# Notebook: nanobody mutants against a DUF5318 domain-containing protein

The target was the DUF5318 domain-containing protein from *Corynebacterium*.

Target sequence: MAYKHVVSHAWERAQHLRQLRAGQLQREEVCDADFLLRAAAEHHGVAMQQDCPICGGPLTLTRWIYGDNLGRRSGSARSEQEIADLVAEGLEFTVHNVEVCRECRWNHLIRAATACAAC

Starting nanobody, numbered sequentially along the chain: QVQLQESGGGLVQAGGSLRVSCAASGRILSTYIIAWFRQAPGKEREFLAAMSPGGMTAYGDSVRGRFTISRDYAKNSVDLQLDGLRPEDTAVYYCAAEDVRRGRKRGRGLDYWGQGTQVTVSS

In silico complex, binder last:
Amino acid sequence: MAYKHVVSHAWERAQHLRQLRAGQLQREEVCDADFLLRAAAEHHGVAMQQDCPICGGPLTLTRWIYGDNLGRRSGSARSEQEIADLVAEGLEFTVHNVEVCRECRWNHLIRAATACAAC
Amino acid sequence: QVQLQESGGGLVQAGGSLRVSCAASGRILSTYIIAWFRQAPGKEREFLAAMSPGGMTAYGDSVRGRFTISRDYAKNSVDLQLDGLRPEDTAVYYCAAEDVRRGRKRGRGLDYWGQGTQVTVSS
């Protein structure tokens, strides 16, 4: 399995953190992970090496799949193995990586890419 | 005020299927996360599945592959299809809702709960 058309959202993440430090954003505006995102982090998430930029707590990576060819599976939280299994079925689709802090509810899209067979 | 009403519970043989529905008042499908839980006697409430207004979903580990969450705009409901039922799936099944206008306030979560519907799986 491979990823292509990778788009990093690190610039947007850094901009939001700068706005927070400058008082242009409040914590409540960025620490707003809803129940679905928190549940995905608990049940499908993987620990990240980086800590939460807001509270210093553990940061968890979640993966979300999208594509017209996924039918009802589009928009669901998935593990890396489940994504690999879907690619092995011959599917190609978008994956969003979203980081989540379950302690303070910080969340941010950090990467989008297309999951595919050997590109 | 959000009102949630579960239906579709009942008695079913092991290996069978049921569909439970969470009917809601107002525009709940467009503004709330809907989640399904269950609770068996003497056990903690267990997360089963959740769906956002945009149709995004996540499932609990214990039910992966057996249960499917879906929405029905005509019925204004979020349904949970229960397949491959086992006696250990016997529980009261609850739906709950959280406003997606995400928390400026700490402690916001699933604020609204239905009364529950009993699912009993016989051997």

Every structure and every change in binding reported here was computed by a structure prediction model; nothing was measured in the lab.

## 1. Mutant T57S + A58G + G109R

This mutant changed two neighbors in CDR2 and one glycine in CDR3. Together the replacements were predicted to be severely damaging, and the starting design remained the best design so far. In that design, binder Thr57 paired backbone to backbone with target Gly75 and Ala77, binder Ala58 rested against target Ala40, and binder Gly109 only grazed target Arg38. The model found no reliable placement for the mutant, so its new contacts are unknown. One possible reason is that Arg109 brought a positive charge near the target's own Arg38, but the three replacements were not separated.

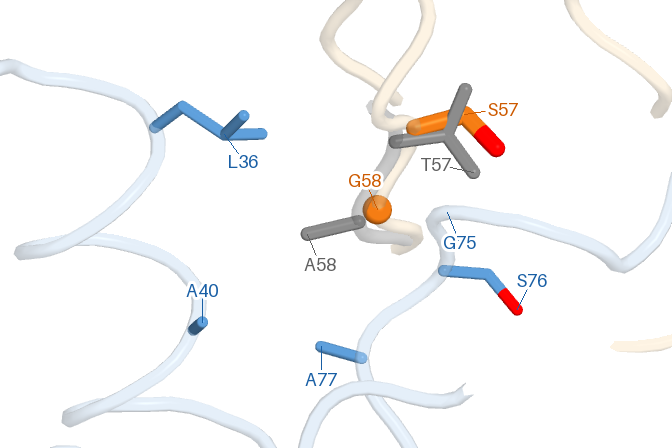
Close-up of T57S and A58G laid onto the earlier design's pose, with the old side chains gray, the new ones orange and target residues Leu36, Ala40, Gly75, Ser76 and Ala77 blue. These views use one predicted model apiece and draw its polar contacts as dashes; a bond that most other predictions lack is treated as absent in the text.

## 2. Mutant I33R + G103E + G109R

Here one CDR1 residue and two CDR3 glycines were replaced by charged residues. The combination was computed to be strongly unfavorable, so none of it was carried forward. Binder Ile33 had lain against target Asp34 and Leu36, while binder Gly103 made only a glancing contact with target Asp32, and Gly109 with target Arg38. No dependable pose emerged for the mutant. A likely contributor is Arg33: a long, charged side chain is a poor match for greasy Leu36, even with acidic Asp34 nearby.

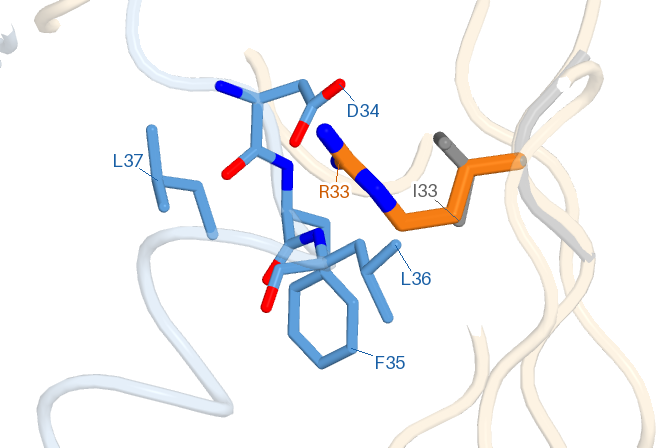
Close-up of I33R laid onto the earlier design's pose, with target residues Asp34, Phe35, Leu36 and Leu37.

## 3. Mutant T57H + E98F + R102N + R108E

The replacements fell at one CDR2 position and three CDR3 positions. They were expected to reduce affinity greatly, and the best design so far was kept. Before the change, binder Glu98 used its side chain both to hydrogen-bond the backbone of target Phe35 and to form a salt bridge with target Arg38. Binder Thr57 and Arg108 made backbone hydrogen bonds, to target Gly75 and Ala77 and to target Arg105 respectively, and Arg102 had no lasting contact. The model could not place the mutant reliably. Phe98 has no charge to offer Arg38, which may explain part of the loss.

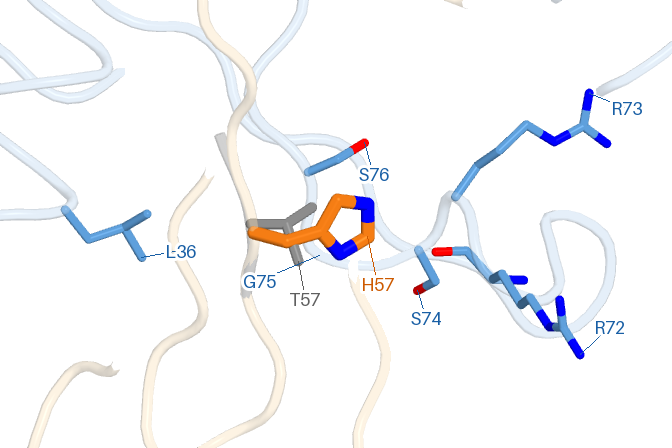
Close-up of T57H laid onto the earlier design's pose, with target residues Leu36, Arg72, Arg73, Ser74, Gly75 and Ser76.

## 4. Mutant I33E + M56L + T57V + A58L

This mutant altered Ile33 in CDR1 and three consecutive CDR2 residues. It was predicted to be very harmful, and the parent was retained. Binder Met56 had covered target Trp64 and Gly75, beside the backbone pairing of Thr57 and the small contact between Ala58 and target Ala40. Ile33 had touched target Asp34 and Leu36. None of these contacts can be traced in the mutant, which lacked a trustworthy pose. Glu33 would place a negative charge near the negative Asp34, a plausible source of trouble, though the CDR2 replacements may have mattered as much.

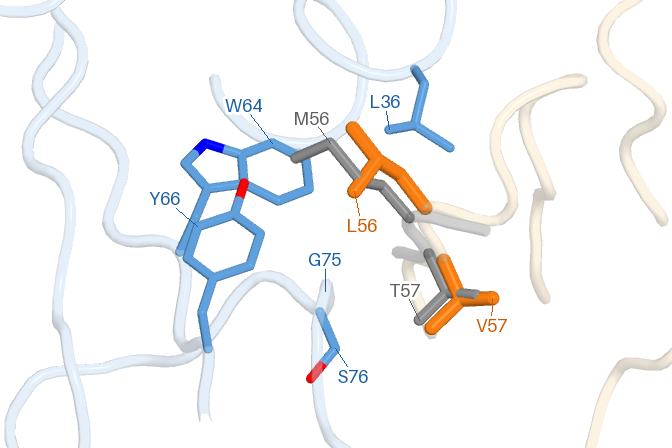
Close-up of T57V and M56L, with target residues Leu36, Trp64, Tyr66, Gly75 and Ser76.

## 5. Mutant A35E + G55E + A58S + L110M

One CDR1 residue, two CDR2 residues and one CDR3 residue changed together. The computed effect was heavily unfavorable, leaving the best design so far untouched. Binder Ala35 and Leu110 had both contacted target Phe35, Ala58 had contacted target Ala40, and Gly55 had lightly brushed target Ser74 and Gly75. The mutant gave no reliable pose in which to look for replacements of these contacts. Glu35 probably suited its place badly, being larger than alanine and charged where the neighbor is the aromatic ring of Phe35.

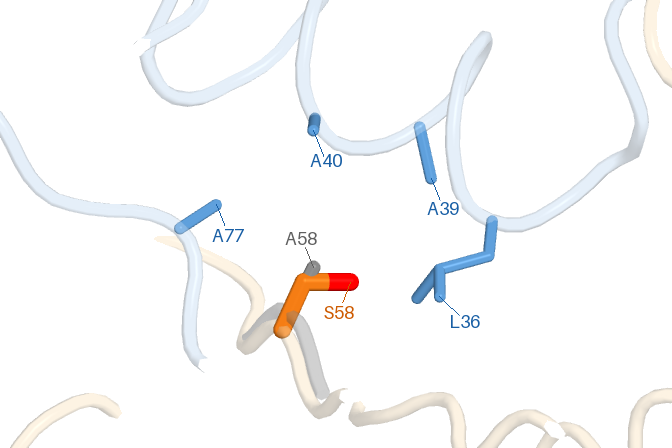
Close-up of A58S laid onto the earlier design's pose, with target residues Leu36, Ala39, Ala40 and Ala77.

## 6. Mutant I33V + I34V + G103S + K105L

Two replacements lay in CDR1 and two in CDR3. The mutant was predicted to be highly advantageous, so all four were carried forward in a new best design so far. Val33 kept the contacts of Ile33 with target Asp34 and Leu36 and also reached target Phe35. At position 103, glycine had little hold on the target. Ser103 used its side chain to hydrogen-bond the backbone of target Asp32, lay against target Asp34, and made a backbone hydrogen bond to target Arg105. Neither residue 34 nor residue 105 had a lasting target contact before or after. The polar serine side chain probably helped, but the gain belongs to the set of four.

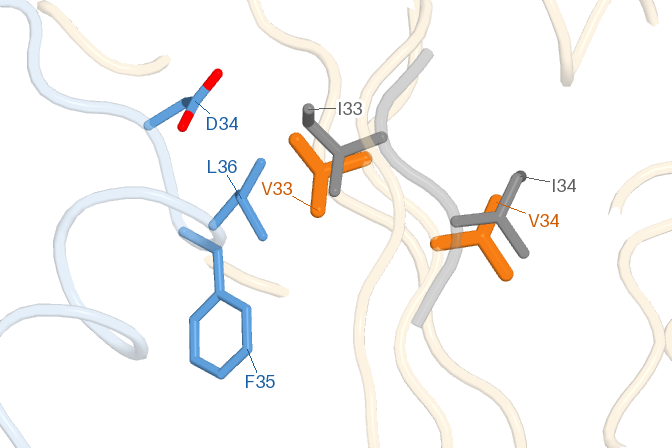
Close-up of I33V and I34V, with target residues Asp34, Phe35 and Leu36.

## 7. Mutant S52L + E98K + R106K + L110I

This mutant replaced one CDR2 residue and three in CDR3. It was expected to reduce affinity by a wide margin, and the design from mutant 6 stayed in place. There, binder Glu98 bonded to the backbone of target Phe35, touched that residue's side, and paired with target Arg38. Leu110 also contacted Phe35, Ser52 skimmed target Leu36, and Arg106 had no lasting partner. The mutant's pose was not dependable. Lys98 would set a positive charge against positive Arg38, reversing an attraction; this is the simplest inference, though not an isolated test.

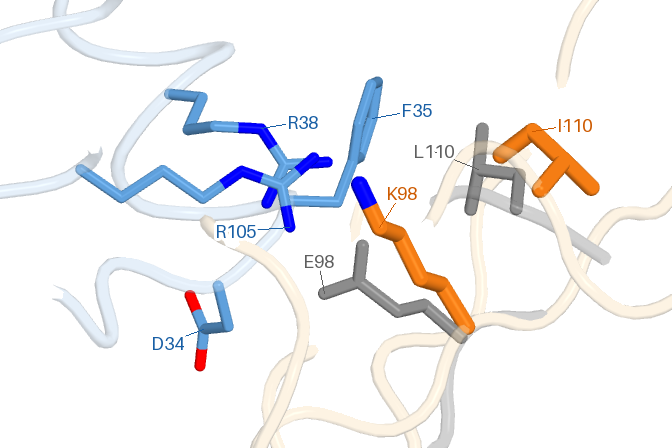
Close-up of E98K and L110I laid onto the earlier design's pose, with target residues Asp34, Phe35, Arg38 and Arg105.

## 8. Mutant Y59L + S103A + L110V

One CDR2 residue and two CDR3 residues were replaced. The model computed this as strongly unfavorable, and the best design so far did not change. This time the contacts could be compared. Leu59 preserved the backbone hydrogen bond to target His44. Ala103 stayed against target Asp34 and kept its backbone bond to target Arg105, but lost the side-chain bond to the backbone of Asp32. Val110 lost the contact that Leu110 had made with target Phe35. Valine is shorter than leucine and may not have reached the ring; how much each loss cost is unresolved.

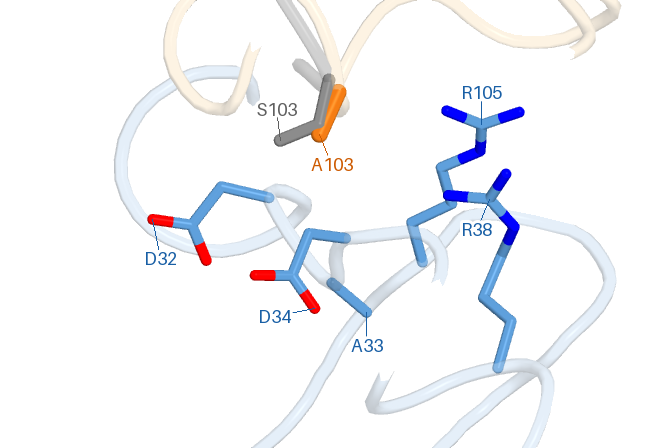
Close-up of S103A, with target residues Asp32, Ala33, Asp34, Arg38 and Arg105.

## 9. Mutant V33H + V100Y + R104M + G109R

The replacements comprised one in CDR1 and three in CDR3. They were predicted to be extremely harmful as a group, and were not kept. Binder Val33 had touched target Asp34, Phe35 and Leu36; Val100 had also met Asp34; Arg104 had lain against target Glu28 and Asp32; and Gly109 had come only lightly near target Arg38 and Arg105. The mutant could not be placed reliably. His33 is larger and more polar than valine, which may suit the patch around Leu36 less well, but any of the four could have contributed.

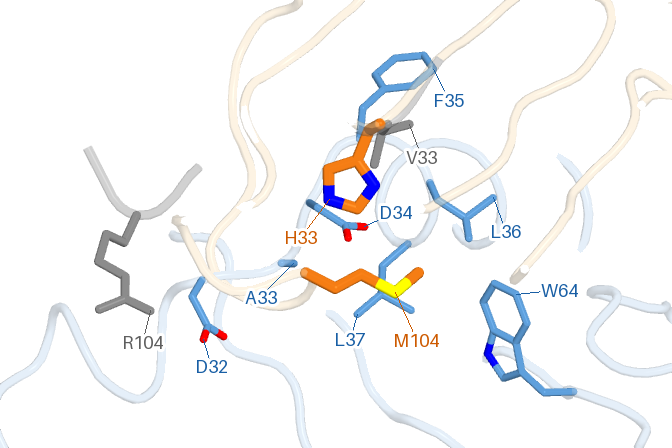
Close-up of R104M and V33H laid onto the earlier design's pose, with target residues Asp32, Ala33, Asp34, Phe35, Leu36, Leu37 and Trp64.

## 10. Mutant V33L + A35S + A50W + L105G

This set spanned CDR1, CDR2 and CDR3. Affinity was expected to fall sharply, and the best design so far was retained. Binder Ala35 and Ala50 had both sat against target Phe35, with Val33 touching the same residue as well as Asp34 and Leu36. Leu105 had no lasting target contact. No credible pose was obtained for the mutant. Trp50 is much bulkier than alanine, and may have been too large for the space beside Phe35.

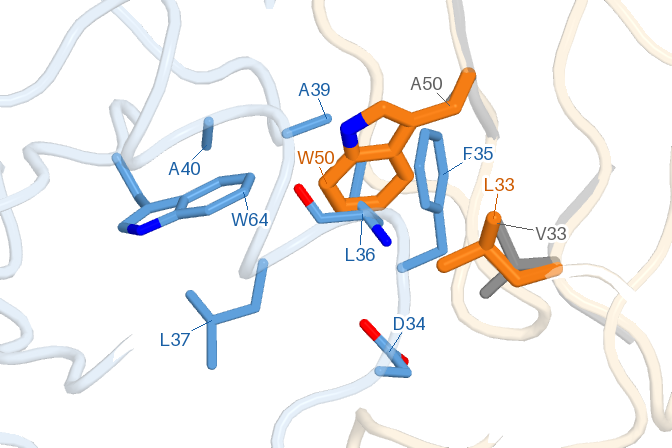
Close-up of A50W and V33L laid onto the earlier design's pose, with target residues Asp34, Phe35, Leu36, Leu37, Ala39, Ala40 and Trp64.

## 11. Mutant A58T + R104Q + L110I

One replacement was in CDR2 and two were in CDR3. The mutant was computed to be plainly unfavorable, so the parent went forward again. Yet Thr58 kept the contact with target Ala40, added Leu36 and Ala39, and gained a hydrogen bond to His44. Gln104 still lay against target Glu28 and Asp32, and Ile110 still met target Phe35. The contacts do not explain the poorer result; a longer contact list did not bring a better prediction.

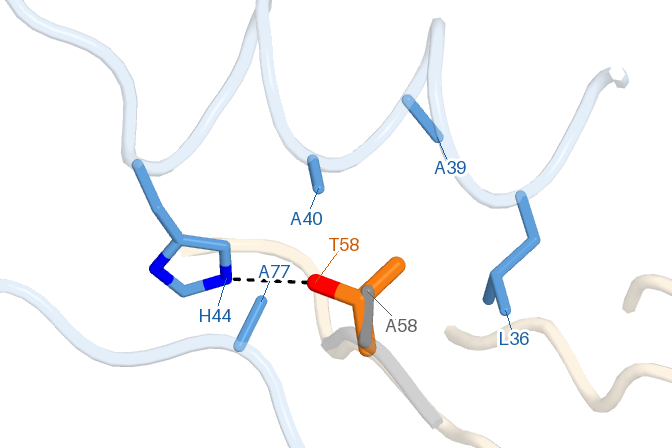
Close-up of A58T, with target residues Leu36, Ala39, Ala40, His44 and Ala77.

## 12. Mutant V33G + E98R + R104F

The mutant changed one CDR1 residue and two CDR3 residues. It was predicted to be profoundly damaging, and the best design so far stood. Val33 had supplied contacts to target Asp34, Phe35 and Leu36, Glu98 had gripped Phe35 and Arg38, and Arg104 had rested on Glu28 and Asp32. The model offered no dependable arrangement for their replacements. Arg98 would face target Arg38 with the same charge, a likely but unisolated cause.

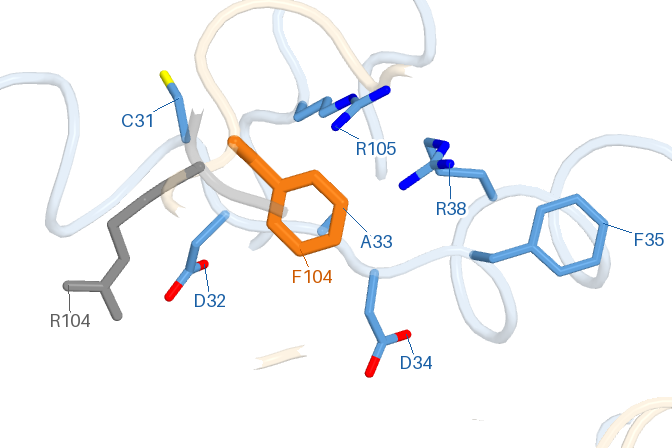
Close-up of R104F laid onto the earlier design's pose, with target residues Cys31, Asp32, Ala33, Asp34, Phe35, Arg38 and Arg105.

## 13. Mutant S103E + R104S + R106E

All three replacements were in CDR3. Together they were predicted to be tolerated, ranking about level with the best design so far, which was left unchanged. Glu103 lost Ser103's bonds to target Asp32 and Arg105 and its contact with Asp34, retaining only a slight touch on target Glu28. Ser104 lost Arg104's contacts with Glu28 and Asp32. Residue 106 had no lasting target contact in either version. Why these losses left the ranking nearly unchanged is not evident from the contacts.

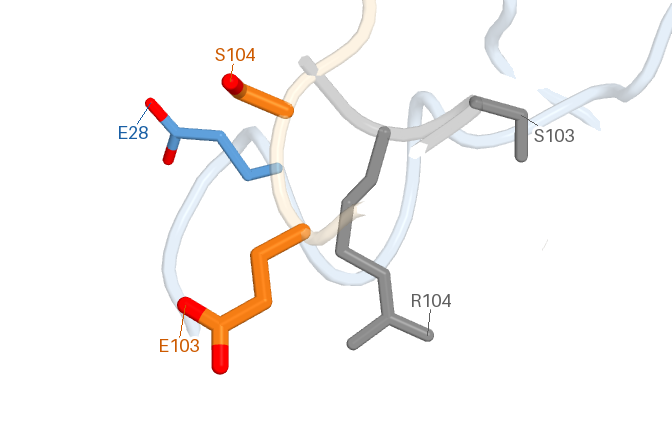
Close-up of S103E and R104S, with the old binder laid onto the new pose and target residue Glu28.

## 14. Mutant A50V + S103Q + G109A

This mutant made one CDR2 replacement and two in CDR3. The model computed a large unfavorable effect, and the replacements were dropped. Binder Ala50 had been in contact with target Phe35, Ser103 had bonded to target Asp32 and Arg105, and Gly109 had lain close to Arg38 and Arg105. The mutant had no pose reliable enough to show what followed. Val50 adds bulk beside Phe35, which may have counted against it, but the roles of Gln103 and Ala109 remain open.

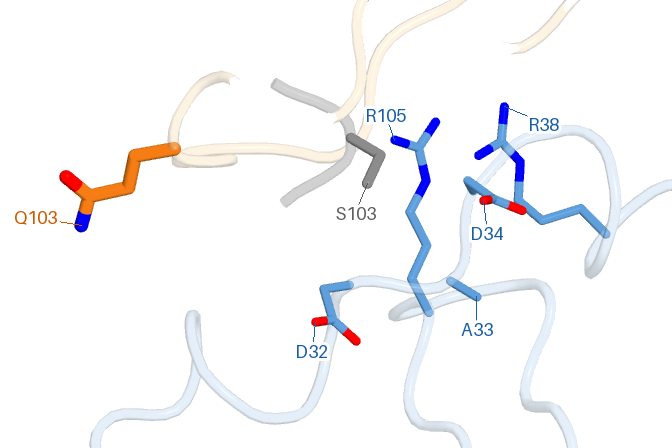
Close-up of S103Q laid onto the earlier design's pose, with target residues Asp32, Ala33, Asp34, Arg38 and Arg105.

## 15. Mutant S52N + R102L + R106L

One CDR2 residue and two CDR3 arginines were replaced. The mutant was expected to enhance affinity clearly, and all three replacements joined the best design so far. Asn52 made a fuller contact with target Leu36 than Ser52 had. Leu106 lay against target Cys104 and Arg105, where Arg106 had found no lasting partner. Leu102, like Arg102, made no lasting contact. Elsewhere, binder Leu105 gained a backbone hydrogen bond to target Arg105, while binder Met56 lost its contact with target Tyr66. Exchanging a charged side chain for a greasy one at 106 may have favored the new packing, though the three effects were not separated.

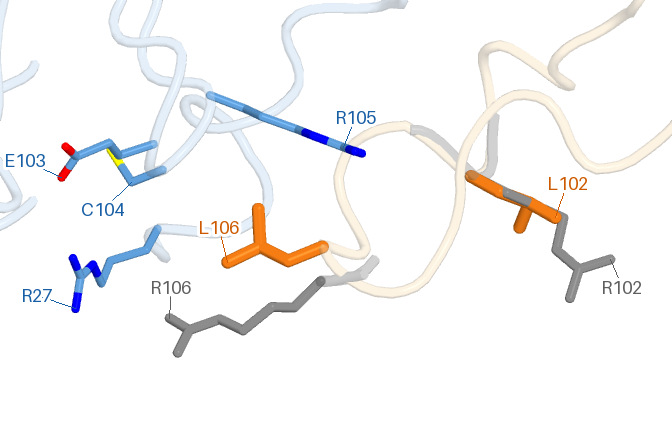
Close-up of R106L and R102L, with target residues Arg27, Glu103, Cys104 and Arg105.

## The overall best design

The design from mutant 15 was the overall best, and was predicted to be far more favorable than the start. It carried I33V + I34V + S52N + R102L + G103S + K105L + R106L.

Final nanobody sequence: QVQLQESGGGLVQAGGSLRVSCAASGRILSTYVVAWFRQAPGKEREFLAAMNPGGMTAYGDSVRGRFTISRDYAKNSVDLQLDGLRPEDTAVYYCAAEDVRLSRLLGRGLDYWGQGTQVTVSS

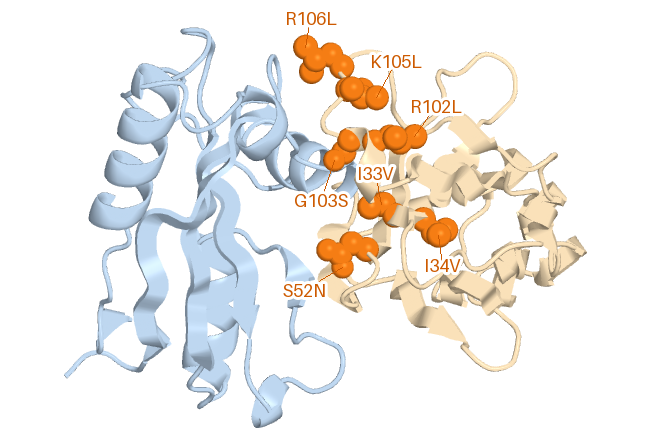
The whole final complex, with the target pale blue, the binder pale orange and the side chains that differ from the start shown as orange spheres.

## What this target wants from a binder

The predictions favor a snug, mostly nonpolar surface around target Phe35. Binder Ala35, Phe37, Phe47, Ala50 and Leu110 all met it in the final model. Small residues at 35 and 50 are the safer choice: Glu or Ser at 35, and Trp or Val at 50, appeared only in strongly unfavorable mutants, always with other replacements. Leucine is favored at 110, where valine lost the contact; isoleucine could keep it, but in a mutant that still ranked worse.

At 33, a medium-sized greasy side chain suits the Asp34, Phe35 and Leu36 patch. Ile and Val served there, while Arg, Glu, His, Leu and Gly all came in failing combinations. At 98, the predictions favor Glu, which faces target Arg38; Phe, Lys and Arg there accompanied large losses.

Along the CDR2 edge, the favored residues are Met56, Thr57 for its backbone pairing, and Ala58. Extra contacts from Thr58 did not rescue its mutant. Asn52 and Leu106 came with a gain, but as a pair with Leu102.

Position 103 is less settled. Ser arrived with a large gain, Ala and Gln with large losses, and Glu with little change. Arg104 touches acidic target residues, yet Ser104 was tolerated in one combination. Glycine is the cautious choice at 109, since Arg and Ala appeared only in poor mutants. Above all, the predictions advise against bulk beside Phe35 and positive charge facing Arg38.